# Substitutions in a minibinder against a Caudoviricetes coil containing protein

Target, a coil containing protein from unclassified Caudoviricetes: MSNEMTVKQATSLIQEKKAQVARMTSIFRAAKDDLALVQAATNSMIESGEIDLDAMEAIHNKAEQLKEVFAQITLETSMD

Starting minibinder, 75 residues: SPVEELEEALIAALPALATGGLSKEEARAETRRMEKEMMMKTMLEANPGLDPDDVDAAMDEFMEEVEEEAEEEEQ

Here is the predicted structure of the unmutated complex.
Amino acid sequence: MSNEMTVKQATSLIQEKKAQVARMTSIFRAAKDDLALVQAATNSMIESGEIDLDAMEAIHNKAEQLKEVFAQITLETSMD
Amino acid sequence: SPVEELEEALIAALPALATGGLSKEEARAETRRMEKEMMMKTMLEANPGLDPDDVDAAMDEFMEEVEEEAEEEEQ
Repeated sequence: MSNEMTVKQATSLIQEKKAQVARMTSIFRAAKDDLALVQAATNSMIESGEIDLDAMEAIHNKAEQLKEVFAQITLETSMD
Repeated sequence: SPVEELEEALIAALPALATGGLSKEEARAETRRMEKEMMMKTMLEANPGLDPDDVDAAMDEFMEEVEEEAEEEEQ
């Protein structure tokens, strides 16, 4: 029986997982518009078959915004 | 950086599309894969406590939702 988890340990792990899933869902909801714009710019270049510098700049800017969205959730949990 | 990796992948893929080395469907599939990798790396770098397997599953669901919205707008 040395490898069996306690009920309290299992419950705590489940609640931690639920909190992580909820945090991921909130992050994705905030990032949805940025991802859609990245995909639209990528699809535009695929349809034209040409590198478009304006589309590449848009992809860069929106991908950097995704980093800020992901980091913003982390900062909101800070006590500063 | 994940963003630069995505940009490099696009720069590599578009000439192959233009020369006929990739179909549009193949280019779209490859860029979707690279977009997922960029999103995965960015998420895990910002949130190192998350389980990569959980992020992977949630990312698949999220990207599916975005694709469904795009398909509905084509009508």

The site was largely helical, with hydrophobic surfaces around target Met24, Phe28, Leu35 and Phe70 and around target Met45, Ile46 and Met56. The binder's three helices lay against these surfaces, with salt bridges to target Lys17, Lys32 and Glu47.

All structures and outcomes were computed rather than measured, with binding changes reflecting how a structure prediction model rated each interface. Each candidate was made from the incumbent, the best design so far, and compared with it.

## 1. Candidate E7W/E37R/F62L

E7W/E37R/F62L ranked lower than the starting design and was discarded. In binder helix 1, Trp7 gave up the glutamate's hydrogen bond to target His60 and lay against target Ala63 and Leu66. In helix 3, Leu62 kept most of the phenylalanine's partners but lost target Ala31. Binder position 37 made no lasting contact in either form. The missing hydrogen bond or reduced packing may have contributed.

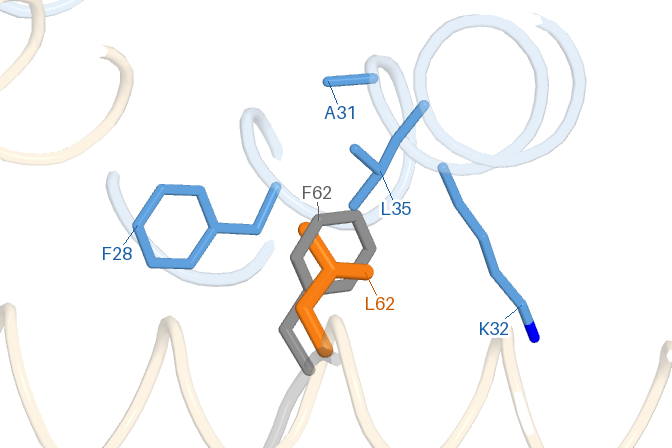
F62L beside target Phe28, Ala31, Lys32 and Leu35, with the old side chain gray, the new one orange and target residues blue. Throughout, dashed lines are the polar contacts of just the one model drawn; the discussion ignores those that don't recur across predictions.

## 2. Candidate T42I/N47D

T42I/N47D was predicted to boost binding and became the incumbent. In binder helix 2, Thr42 had contacted target Lys67 and Phe70, whereas Ile42 met the wholly hydrophobic target Phe28, Phe70 and Ile73. In the following loop, Asp47 exchanged a hydrogen bond to target Thr74 for a salt bridge to target Lys17. Both pairings were chemically sensible, but the pose also shifted, and neither substitution could be credited alone.

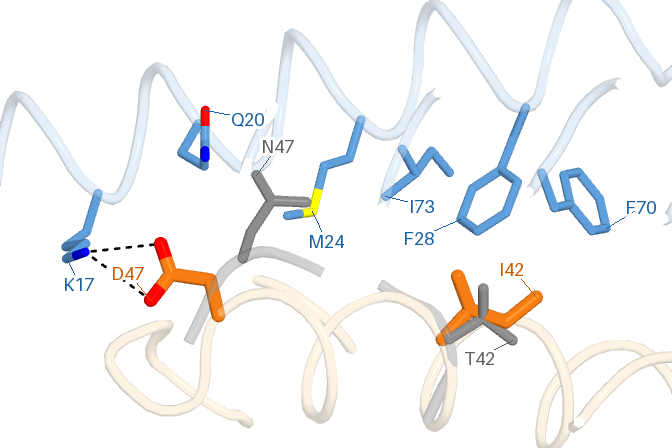
T42I/N47D near target Lys17, Phe28, Phe70 and Ile73, with the old binder superimposed on the new pose.

## 3. Candidate E7R/V66I

E7R/V66I was far less likely to bind, by the model, and was dropped. Binder Arg7 lost the hydrogen bond to target His60 and only grazed that residue, while Ile66 in helix 3 kept the valine's contacts with target Leu35 and Ala36. The pose moved, taking binder Val3 off target Leu66 and Phe70. These changes made Arg7 the likelier cause, without isolating it.

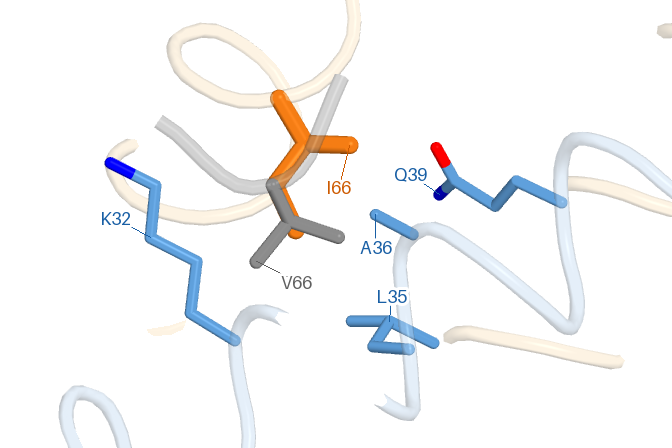
V66I with target Lys32, Leu35, Ala36 and Gln39.

## 4. Candidate A46L

The single substitution A46L ranked higher and was carried forward. At the end of binder helix 2, alanine had scarcely reached the target, whereas leucine rested against target Ile27 and Thr74. Binder Met39 and Met43 also gained hydrophobic contacts, although Ile42 lost target Phe28. The longer nonpolar side chain probably filled space that alanine had left open.

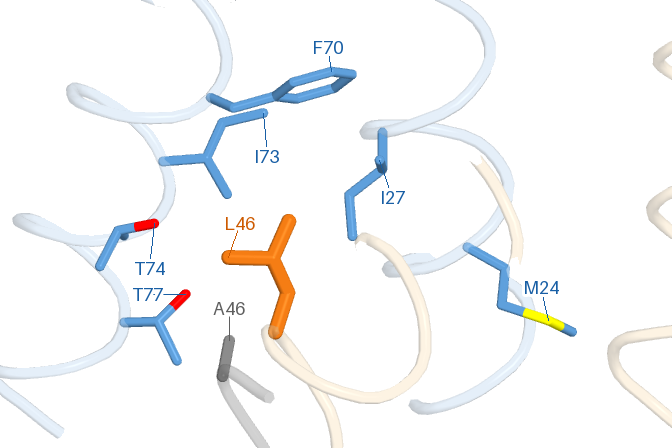
A46L among target Met24, Ile27, Ile73 and Thr74.

## 5. Candidate L17M/A18I/E67K

With L17M/A18I/E67K, the design was more likely to bind, by the model, and all three substitutions were retained. In binder helix 1, Met17 turned a marginal contact with target Ile46 into packing. Binder Ala18 had touched only target Gly49, but Ile18 also reached target Met45, Glu50 and Ile51. Lys67, in binder helix 3, only brushed target Gln39, as glutamate had. Fuller coverage of the target's helix end and loop was a plausible explanation.

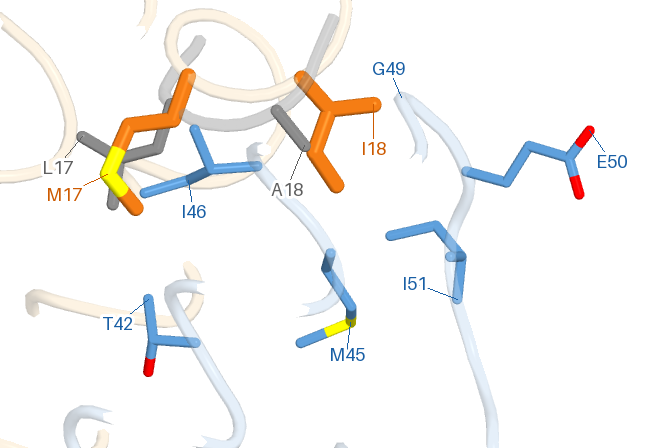
A18I and L17M beside target Met45, Ile46, Gly49, Glu50 and Ile51.

## 6. Candidate L10E/L14V/E69D

L10E/L14V/E69D was predicted to diminish binding, so the incumbent stayed. In binder helix 1, Glu10 gained a hydrogen bond to target Thr42, but the shorter Val14 left target Ile51 and Met56 for other neighbours. In helix 3, Asp69 traded packing for a salt bridge to target Lys32. The new polar contacts may not have offset the disturbed hydrophobic packing.

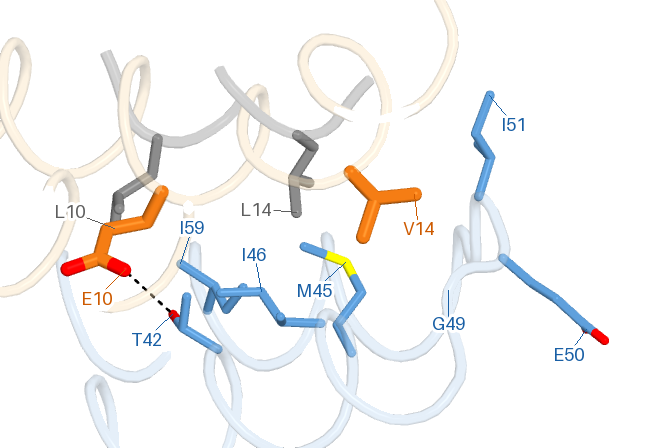
L14V and L10E near target Thr42, Met45, Ile46 and Ile51.

## 7. Candidate R28Y/R32F/E74V

R28Y/R32F/E74V ranked lower and was set aside. In binder helix 2, Tyr28 replaced a salt bridge to target Glu47 with a hydrogen bond, and Phe32 lost most of the arginine's contact with target Gln39. In helix 3, Val74 could not keep the hydrogen bond to target Asn43. This polar stretch of the target seemed better matched by the original charged side chains.

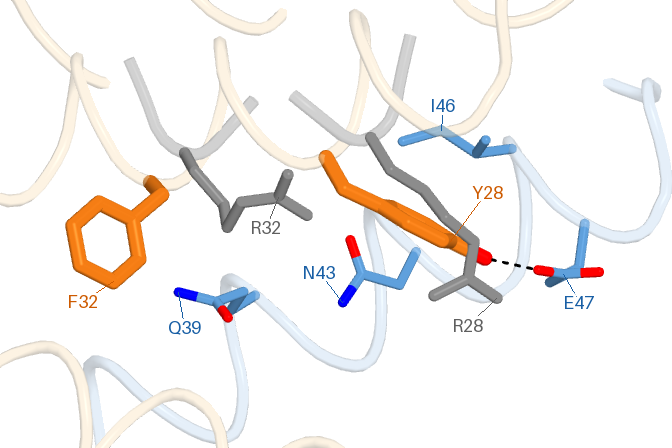
R28Y/R32F facing target Gln39, Asn43, Ile46 and Glu47.

## 8. Candidate E69A

E69A left predicted binding essentially unchanged and was not adopted. In binder helix 3, Glu69 had lain against target Lys32, Asp33 and Ala36. Alanine gave up most of that contact but also removed a negative charge near target Asp33. The effects may have cancelled, or both may have been small.

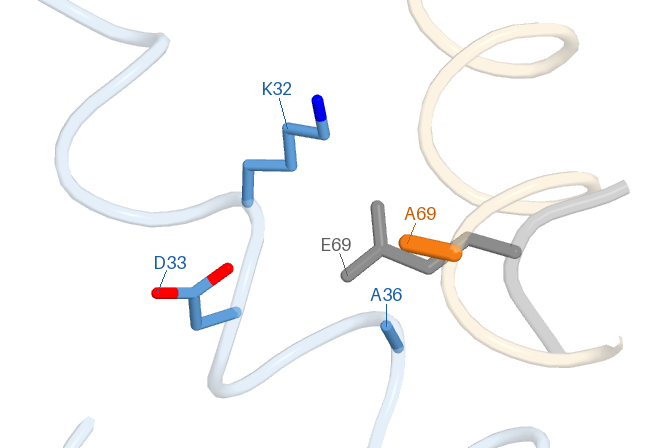
E69A opposite target Lys32, Asp33 and Ala36.

## 9. Candidate R28L/A58I/M63G

R28L/A58I/M63G ranked far lower and was rejected. The model could not place this binder reliably, so no new contacts were available to explain the result. On chemical grounds, binder Leu28 could not form the salt bridge to target Glu47, Ile58 might crowd target Met24 and Phe28 where alanine had fitted, and Gly63 might destabilize helix 3.

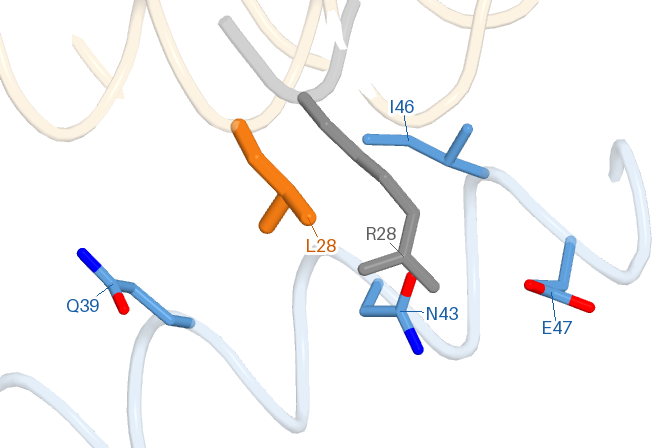
R28L with target Gln39, Asn43, Ile46 and Glu47.

## 10. Candidate M17Y/M39W

M17Y/M39W was predicted to diminish binding sharply and was not kept. Binder Tyr17 lost the methionine's contact with target Ile46 and found no stable partner. In helix 2, Trp39 retained target Phe28, Ala31, Leu35 and Phe70 and added target Ile27, but binder Thr31 and Glu35 lost interactions with target Gln39. The bulky, rigid rings may have fitted less well than flexible methionines, though their effects were not separated.

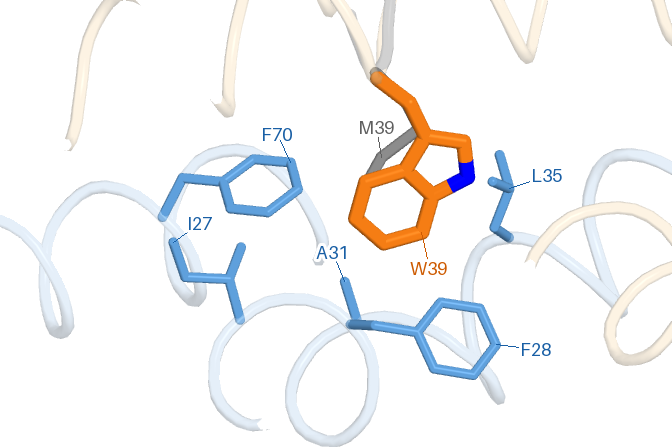
M39W among target Ile27, Phe28, Ala31, Leu35 and Phe70.

## 11. Candidate K24E/M43I

By the model, K24E/M43I was much less likely to bind, and the incumbent stood. Charge reversal at position 24, in binder helix 2, removed both a salt bridge to target Glu47 and a hydrogen bond to its backbone. Binder Ile43 kept the methionine's partners, target Met24, Ile27 and Phe28. The lost charge pairing offered the clearer explanation, although isoleucine's branched shape could also have mattered.

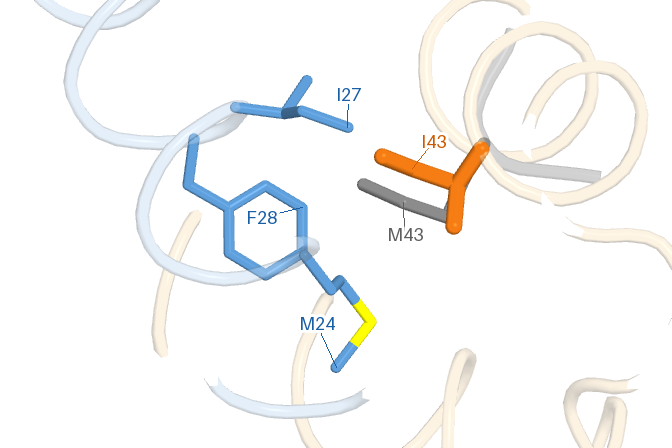
M43I beside target Met24, Ile27 and Phe28.

## 12. Candidate E4L/E69D

E4L/E69D ranked about level with the incumbent, which was retained. In binder helix 1, Leu4 lost a salt bridge to target Lys67, while Asp69 in helix 3 gained one to target Lys32 and remained near target Asp33. Either the exchange balanced out or neither bridge mattered much. The tolerance of Asp69 here suggested that the helix 1 substitutions had lowered candidate 6.

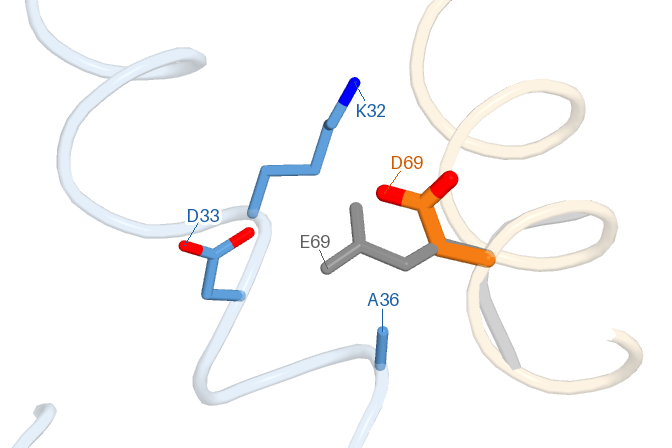
E69D near target Lys32, Asp33 and Ala36.

## 13. Candidate I18A

The reversion I18A was predicted to diminish binding greatly, so isoleucine stayed. Alanine kept only target Gly49, losing target Met45, Glu50 and Ile51. At the other end of helix 1, binder Val3 left target Leu66, Lys67 and Phe70. This isolated Ile18 as an important part of candidate 5, probably because its grip on the target loop helped seat the whole helix.

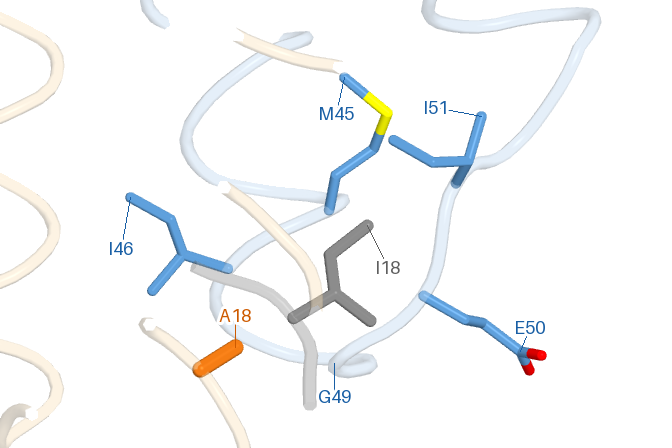
I18A with target Met45, Gly49, Glu50 and Ile51.

## 14. Candidate E7Q/A58L

E7Q/A58L ranked lower and was discarded. Binder Gln7 kept the hydrogen bond to target His60, added one to its backbone, and replaced a like-charge approach to target Glu64 with another. In helix 3, however, Leu58 lost the alanine's contact with target Phe28, and elsewhere binder Met17 left target Ile46. Extra bulk at position 58 may have disturbed packing enough to outweigh the polar gains.

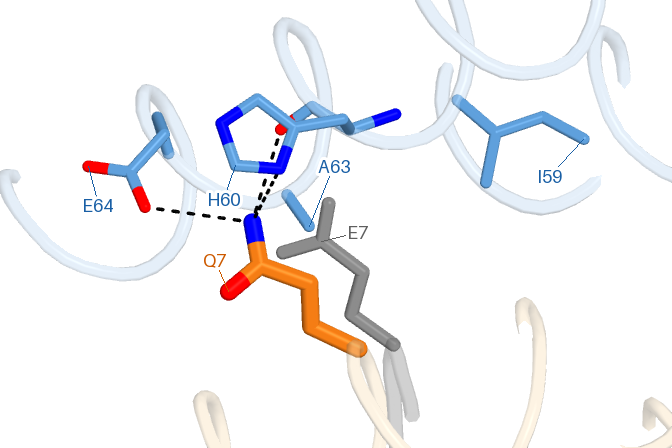
E7Q beside target Ile59, His60, Ala63 and Glu64.

## 15. Candidate K67E

The reversion K67E made no appreciable difference to predicted binding, and lysine was kept. Either side chain at this helix 3 position only skimmed target Gln39. E67K had therefore probably contributed little to candidate 5.

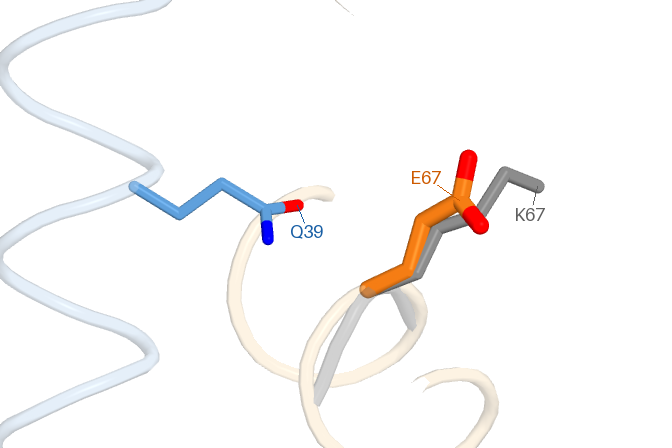
K67E near target Gln39.

## 16. Candidate D47E

D47E was about as likely to bind as the incumbent, by the model, and was not adopted. Asp47 in the binder loop was by then paired with target Arg23, and glutamate preserved that salt bridge while adding some packing. Either length of acidic side chain appeared to serve.

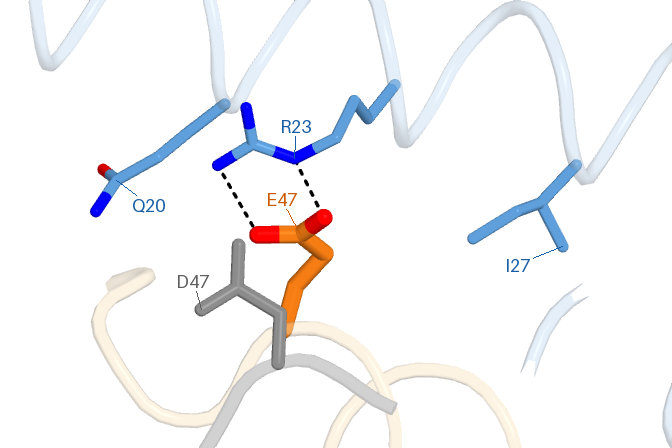
D47E with target Gln20, Arg23 and Ile27.

## The final design and what the predictions favored

Candidate 5 was the best overall. It carried L17M/A18I/T42I/A46L/N47D/E67K, ranked far higher than the start and had a confidently predicted interface.

Final sequence: SPVEELEEALIAALPAMITGGLSKEEARAETRRMEKEMMMKIMLELDPGLDPDDVDAAMDEFMEEVKEEAEEEEQ

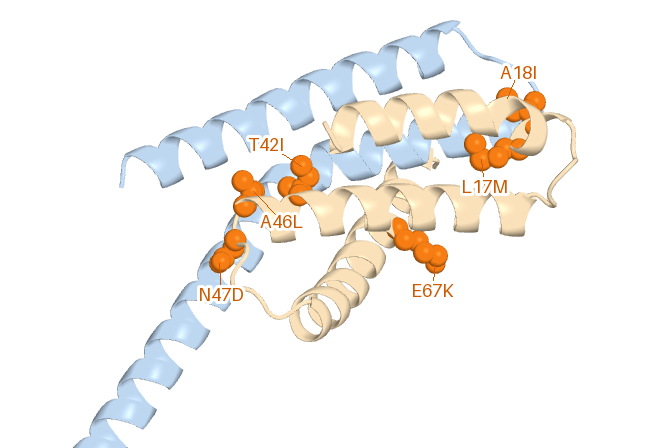
The final complex, with the target pale blue, the binder pale orange and side chains that differ from the start as orange spheres.

The predictions favored aliphatic side chains long enough to reach the target's hydrophobic surfaces. The clearest evidence was for binder Ile18, against target Met45 and the adjoining loop, and binder Leu46, against target Ile27, Ile73 and Thr74; each outranked alanine in a direct comparison. Binder Leu14 and Met17 extended the first patch, while binder Met39, Ile42, Met43, Ala58 and Phe62 covered the surface around target Phe28 and Phe70, although these positions were only varied in combinations.

Among polar contacts, the favored designs kept positive side chains at binder positions 24 and 28 opposite target Glu47, a hydrogen-bonding partner for target His60 at position 7, and an acid at position 47. Binder positions 67 and 69, and probably 4, tolerated change.

The predictions argued against trimming binder Ile18 to alanine. Less certainly, because the substitutions came in groups, they disfavored aromatic rings at binder positions 17 and 39, extra bulk at 58, shorter side chains at 14 and 62, tryptophan or arginine at 7, and loss of positive charge at 24 or 28.